Q: How can a binder cover exposed hydrophobic side chains while satisfying the acidic groups right beside them? That is the problem at this site on a KTSC domain-containing protein from Acinetobacter.

The target is: MKSTKYDWSNVPAQINWIATDQGDIELHFTEKPYIAHDIFWCVSHEAFLVAMHSPSQFRGNWKDSLEQRPEEQSQ

The starting nanobody is: QVQLAESGGGLVQPGGSLRLSCSASGGTSGLYRMGWYRQAPGKQRELVASILLSDIIHTNYADSVKGRFTISRDNVEKRVYLEMNNLKPEDTAVYYCNALSVREPYWGQGTQVTVSS

Here is the predicted structure of the unmutated complex.
């Protein structure tokens, strides 16, 4: 029911968006990226990409890989 | 701006080998990935191979070239190589060197690879 594309449990709080590029690189962003030129996840400033991991946790079409940090829920 | 200089294409028989080379110059500090795309007549451009530009080496390949193509990079320069072995007619395409920052892609002019008897 509460399935996510990525494991957010140890992701620093400044990171709000995760996507996977076609090269199987997991990209961690502070601001929302967008697909540019049908080729890559783009942001307006390089500082908005703050971490990269490889291989990515995401399997599937890289264009469907974008995820926003889930809201924390009161338990 | 980043400029890409690529070389190594040509005509080769099936089963043959070619090595492509690409170097990036200019403002390269923001680049995180380099690699090759290819485009055959009437087909969409496709990512063939890519390599992460970081302390960690990570490569990725299209399924159609796994085990036949190897991407590598020079440790000192922003330069990458594509070793293409056991070439098949379906590998015939224009091969484009590509480099990515998270702001924009950069492209070489392309080099023709033709695999034919």
């Amino acid at each position: 029911m509460k399935s996510t594309k990525y494991d957010w449990s140890n992701v620093p709080a400044q990171i709000n968006w995760i996507a996977t590029d076609q090269g199987d690189i997991e990209l961690h962003f502070t601001e929302k990226p967008y697909i540019a030129h049908d080729i890559f996840w783009c942001v307006s400033h390089e500082a908005f990409l703050v971490a990269m991991h490889s291989p990515s946790q995401f399997r599937g079409n890289w264009k469907d890989s974008l995820e926003q940090r889930p809201e924390e829920q009161s338990q | 701006q980043v400029q890409l200089a690529e070389s190594g294409g040509g005509l080769v028989q099936p089963g043959g080998s070619l090595r492509l080379s690409c170097s990036a110059s200019g403002g390269t500090s923001g680049l995180y990935r380099m690699g090759w795309y290819r485009q055959a007549p009437g087909k969409q451009r496709e990512l063939v191979a890519s390599i992460l530009l970081s302390d960690i080496i990570h490569t990725n390949y299209a399924d159609s070239v796994k085990g036949r193509f190897t991407i590598s990079r020079d440790n000192v320069e922003k330069r990458v190589y594509l070793e293409m072995n056991n070439l098949k007619p379906e590998d015939t395409a224009v091969y484009y060197c590509n480099a990515l920052s998270v702001r924009e892609p950069y492209w070489g002019q392309g080099t023709q690879v033709t695999v034919s008897s």

A: It needs to fit the nonpolar surface without leaving a buried charge unpaired. The structures and binding effects discussed here are all computed predictions, not experimental observations. Numbering runs sequentially along each chain, with no antibody scheme, and each step is compared with the reference, the best design so far.

Q: What do Y32D, V102L and E104D do together?

A: Predicted binding is much weaker, with no reliable placement of the nanobody. In the reference, binder Y32 in CDR1 hydrogen-bonds to target D21 and lies against target I25, L27 and M52. Aspartate there could repel D21, though the edits aren't separated.

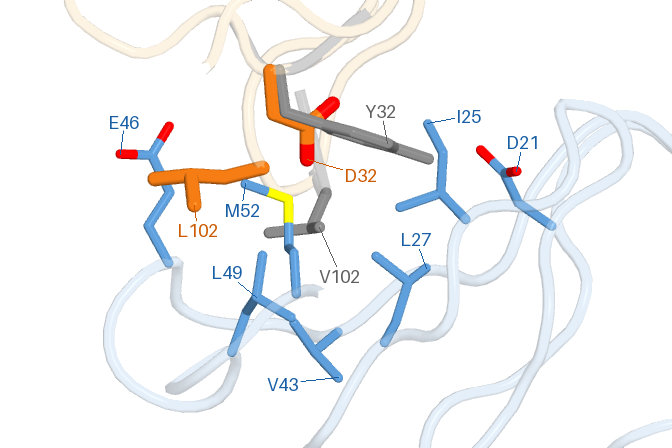
V102L and Y32D overlaid on the reference pose near target D21 and V43, with old side chains gray, new ones orange and target residues blue. Dashes in these pictures mark polar contacts in a single prediction; the discussion ignores those that don't recur across predictions.

Q: What about G30S?

A: Predicted binding is about the same. The glycine only grazes target E46, while serine rests against it and forms a hydrogen bond, perhaps merely replacing one with water. The edit isn't kept.

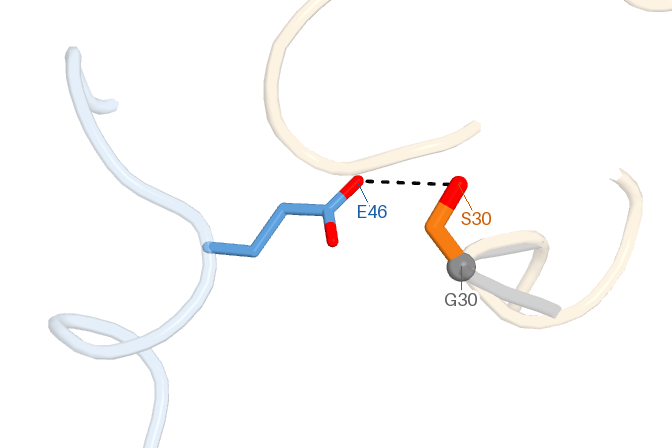
G30S beside target E46.

Q: And Y32H, R33S and R103E?

A: They leave predicted binding far weaker and the pose uncertain. The edits remove the tyrosine, take away binder R33's salt bridge to target D21, and put an acid where binder R103 meets target E46. Any of these could contribute.

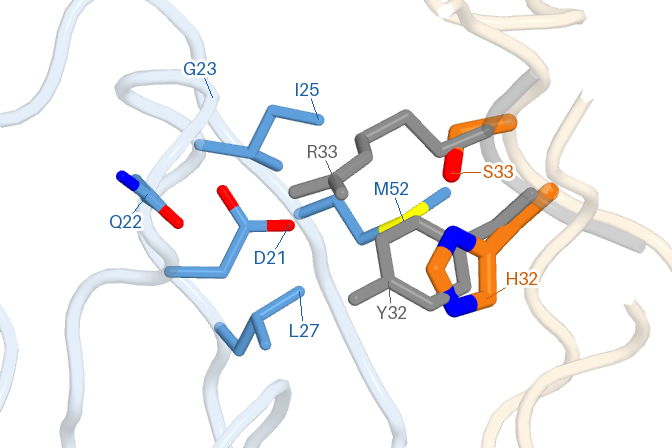
Y32H and R33S overlaid on the reference pose near target D21 and I25.

Q: How do H58Y, L100A and P105M fare?

A: Much weaker binding is predicted. Tyrosine adds a hydrogen bond to target D24, but in CDR3, alanine loses the leucine's contact with target F40, and methionine trades target H37 for I39. The disturbed CDR3 packing may outweigh the new bond.

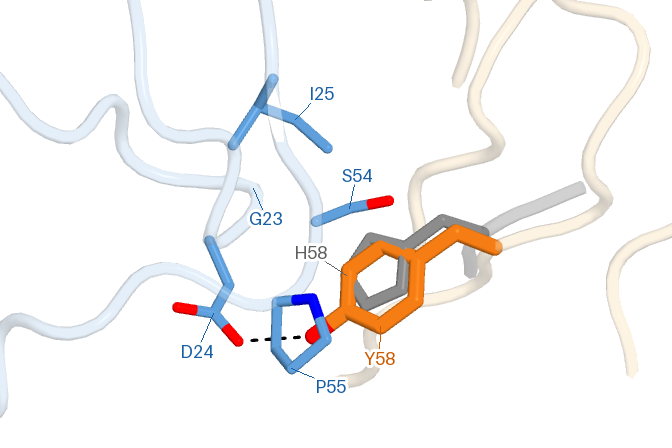
H58Y with target D24, S54 and P55.

Q: What happens with L52H, H58N and R103F?

A: Predicted binding weakens sharply. Histidine still meets target I25, and phenylalanine spreads along target V43 to E46, but asparagine loses target P55 and binder V102 loses target E46. The contacts don't single out a cause.

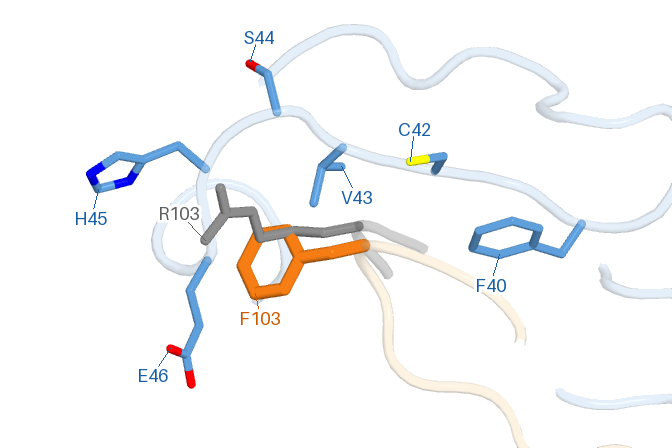
R103F along target V43, S44, H45 and E46.

Q: And Y32K alone?

A: Predicted binding is far weaker, and no dependable pose emerges. Lysine might seem a partner for target D21, but a flexible, charged chain is probably a poor substitute for a ring over target I25, L27 and M52.

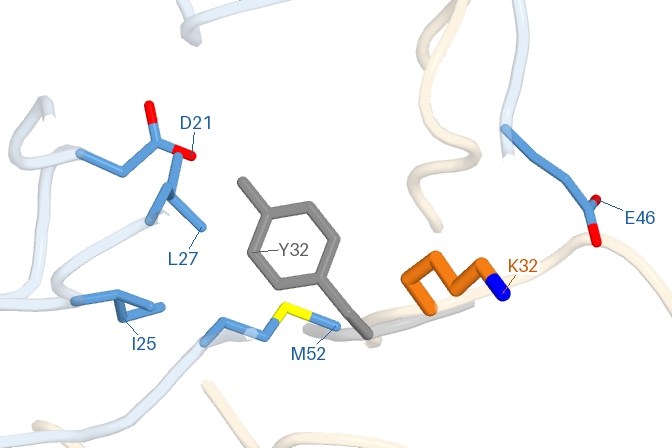
Y32K with target D21, I25, L27 and M52.

Q: What does R33S do by itself?

A: It makes predicted binding much weaker, leaving the pose unresolved. Serine is neutral and presumably too short to replace either the salt bridge to target D21 or the contact with target I25.

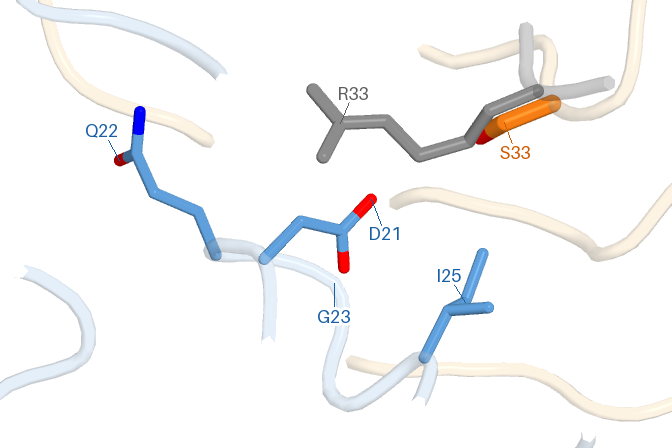
R33S near target D21 and I25.

Q: And R33F?

A: Again, predicted binding is much weaker, with no trustworthy pose. Phenylalanine supplies bulk without charge. Since small and large neutral replacements both fare badly, the arginine's pairing with target D21 probably matters.

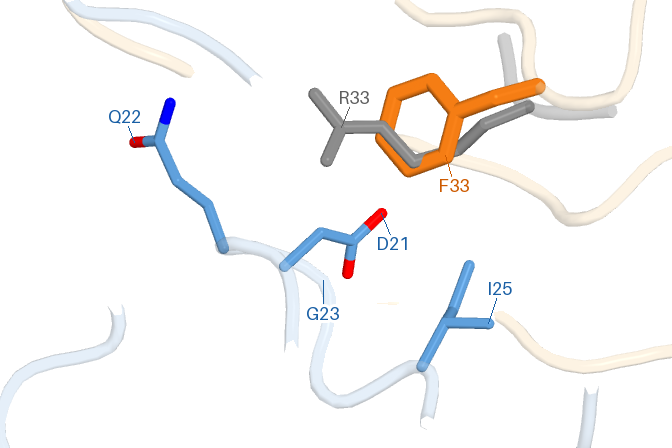
R33F near target D21 and I25.

Q: What comes of H58Y, L100K and E104N?

A: The step gives far weaker predicted binding. Tyrosine bonds to target D24, and lysine keeps target F40 while bonding to the target's W41 backbone. However, binder V102 loses target E46, and binder P105 loses target H37. A charge beside F40 may be costly, but it isn't tested alone.

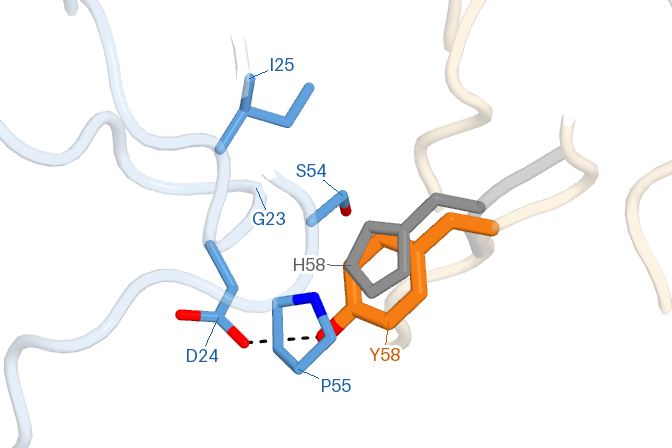
H58Y beside target D24, S54 and P55.

Q: How about H58R?

A: Predicted binding hardly changes, so the reference stays. Arginine gains a hydrogen bond to the backbone of target S54 but gives up the histidine's contact with target P55, apparently an even trade.

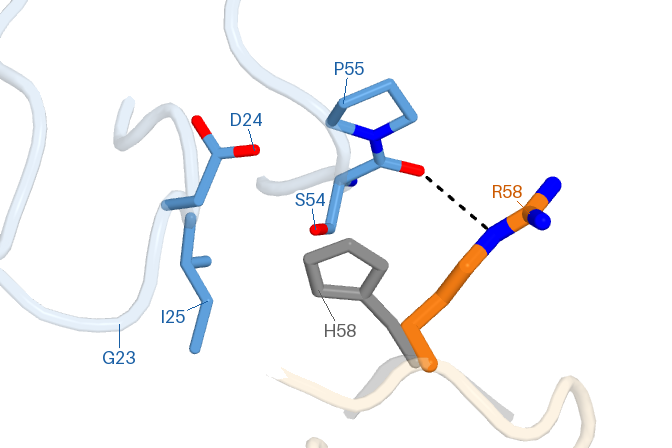
H58R near target S54 and P55.

Q: And H58Y alone?

A: Predicted binding is stronger, and this becomes the reference. Tyrosine keeps the contacts with target S54 and P55 while reaching target D24 to touch it and form a hydrogen bond. The earlier losses in steps containing H58Y therefore seem to come from its companion edits.

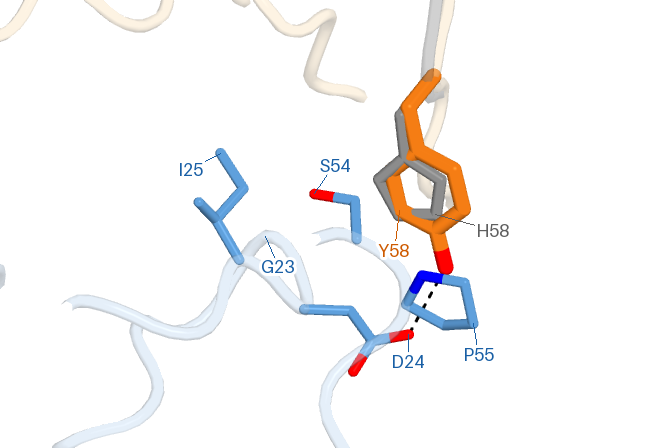
H58Y with target D24, S54 and P55.

Q: With Y58 in place, what does L52Y do?

A: Predicted binding becomes much weaker. Either side chain touches target I25 and M52, but binder Y32 now loses its bond to target D21 and its contact with target L27. The larger ring may crowd its neighbor out of position.

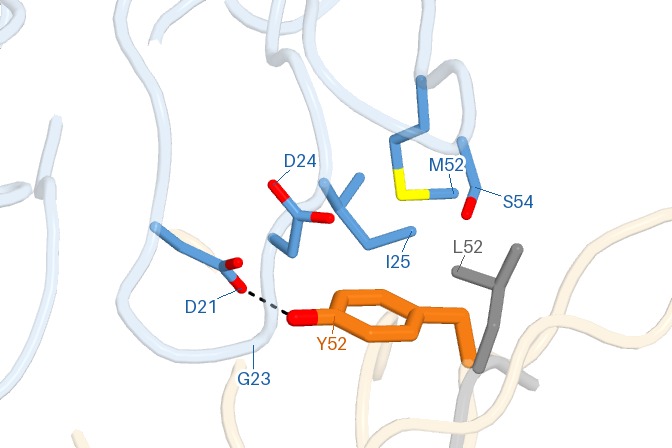
L52Y near target D21, I25 and M52.

Q: What about G30A, Y32F and Y58L?

A: Together they give far weaker predicted binding and no reliable pose. The hydroxyls that can bond to target D21 and D24 are both gone, as is the ring at binder position 58. Their separate costs can't be read from this step.

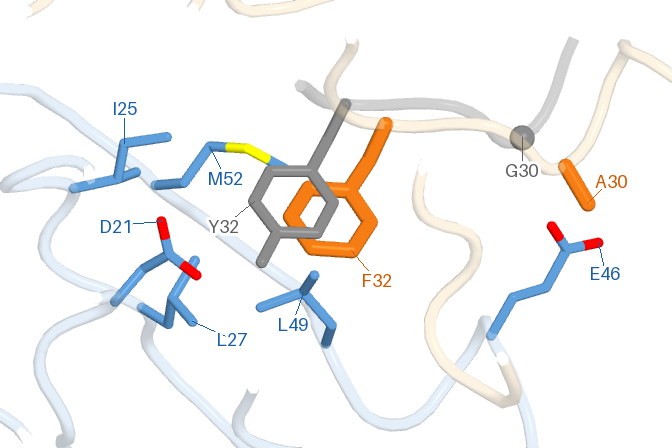
Y32F and G30A near target D21, L27 and E46.

Q: And Y32L?

A: Weaker binding is predicted. Leucine retains target M52 but loses target I25, L27 and the bond to D21. Being hydrophobic seems insufficient without the reach of a ring.

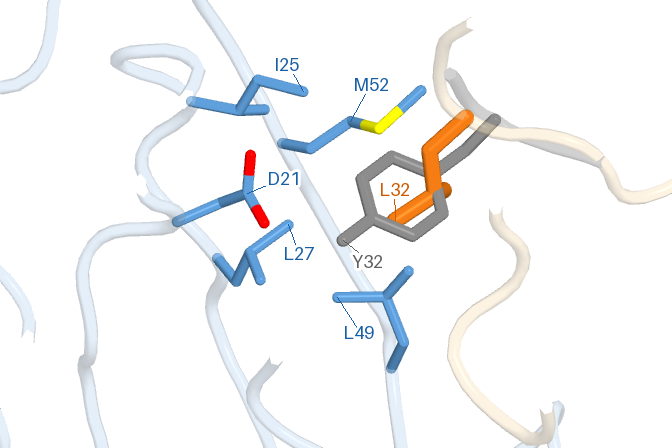
Y32L with target I25, L27 and M52.

Q: How does Y32W compare?

A: Predicted binding is essentially level, and the edit isn't adopted. Tryptophan covers target I25, L27 and M52 and touches target D21 without the hydrogen bond. Broad aromatic coverage apparently can compensate for that bond.

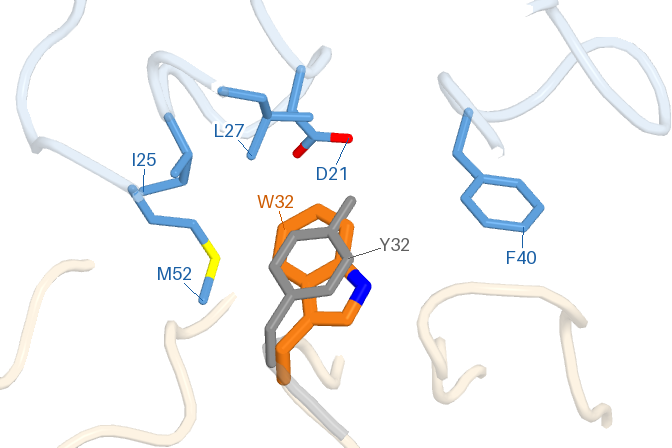
Y32W with target D21, I25, L27 and M52.

Q: What if G30D, Y32W and L52K come together?

A: Predicted binding is stronger, and all three enter the reference. Lysine keeps target I25 and adds a hydrogen bond to target S54, while tryptophan covers the hydrophobic patch. Against that, binder D30 sits near the like charge of target E46, and binder V102 loses its backbone bond to target V43. Since Y32W alone is neutral, lysine is a plausible contributor, but no variant isolates it.

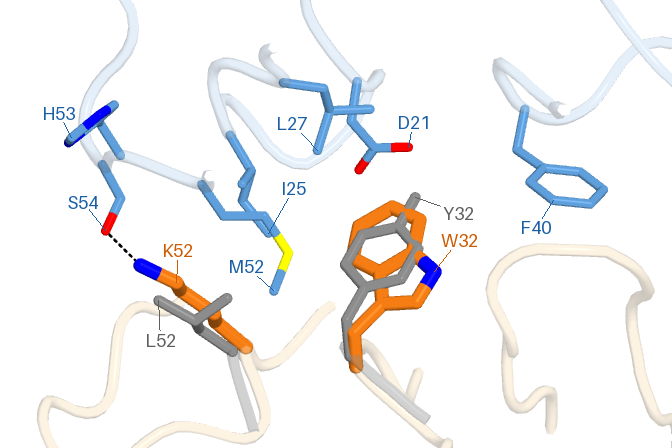
Y32W and L52K with target I25, M52 and S54.

Q: From there, what do W32Y, Y58H and P105A do?

A: There is little change in predicted binding, so the reference stands. Tyrosine regains the bond to target D21, and histidine here bonds to target D24. Alanine keeps target F40 but loses target H37 and I39, while binder V102 recovers its bond to target V43. Gains and losses may cancel.

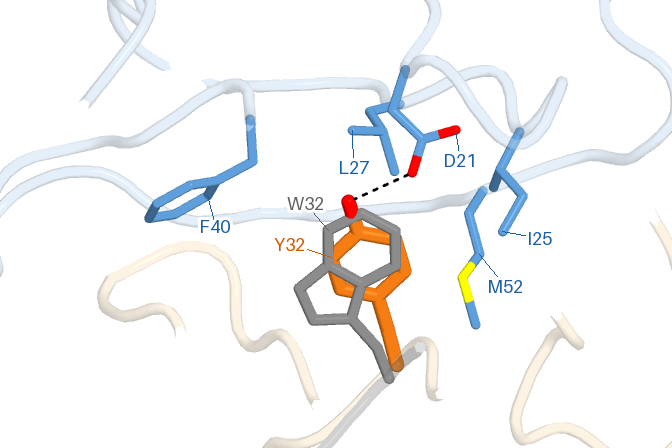
W32Y with target D21, I25, L27 and M52.

Q: What about S50R?

A: Predicted binding is much weaker, without a credible pose. The serine only brushes target G23, so there may be too little room for arginine, despite the acids nearby.

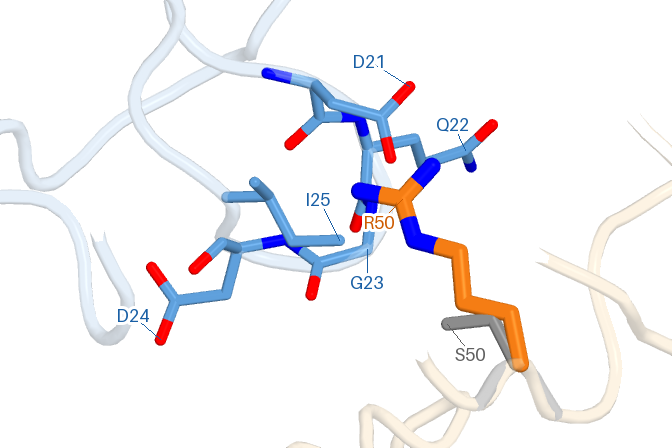
S50R overlaid on the reference pose near target D21, G23 and D24.

Q: And Y58L?

A: It weakens predicted binding greatly, and the pose shifts. Leucine meets target V50, A51 and M52 instead of D24, S54 and P55. Binder W32 loses target I25, and binder K52 loses its bond to target S54. A side chain able to hydrogen-bond here may help keep the nanobody aligned.

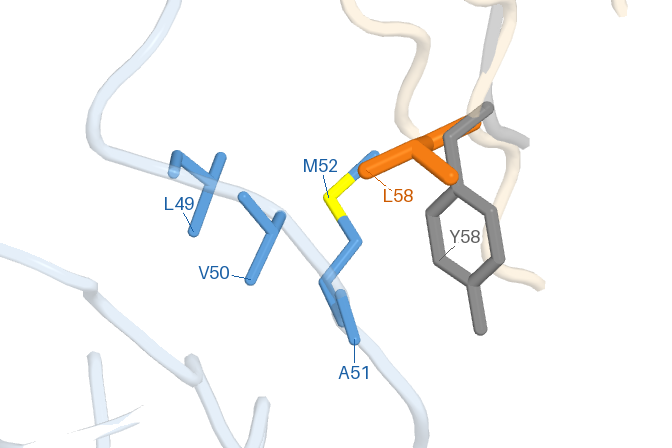
Y58L near target V50, A51 and M52, with the old binder overlaid on the new pose.

Q: Which design is best overall?

A: The one carrying G30D, Y32W, L52K and H58Y, which has stronger predicted binding than the start and a confidently modelled interface.

Its sequence is: QVQLAESGGGLVQPGGSLRLSCSASGGTSDLWRMGWYRQAPGKQRELVASIKLSDIIYTNYADSVKGRFTISRDNVEKRVYLEMNNLKPEDTAVYYCNALSVREPYWGQGTQVTVSS

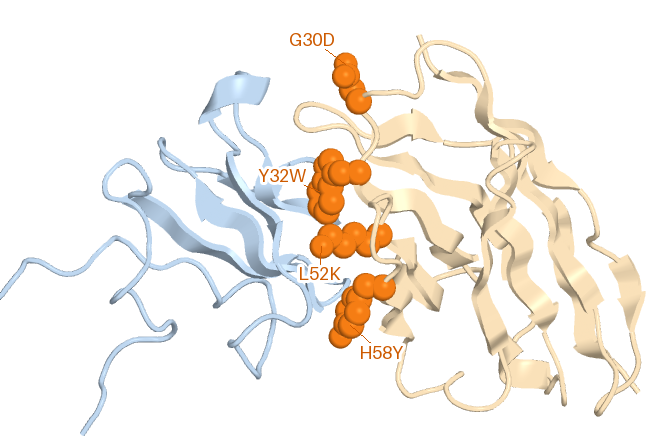
The final complex, with the target pale blue, the binder pale orange, and G30D, Y32W, L52K and H58Y as orange spheres.

Q: What does this target want from a binder?

A: The predictions favor arginine at binder position 33, paired with target D21, and tyrosine or tryptophan at 32, covering target I25, L27 and M52. At 58 they favor a polar ring reaching target D24, S54 and P55: tyrosine, though histidine serves in one combination. Leucine or lysine fits at 52 against target I25. In CDR3, binder L100 and P105 cover target F40, although evidence for keeping them comes only from combined edits.

They disfavor lysine or leucine at 32, neutral replacements at 33, arginine at 50, tyrosine at 52 and leucine at 58. A nearby target acid isn't reason enough to add a positive charge, because the side chain must also fit the surface around it.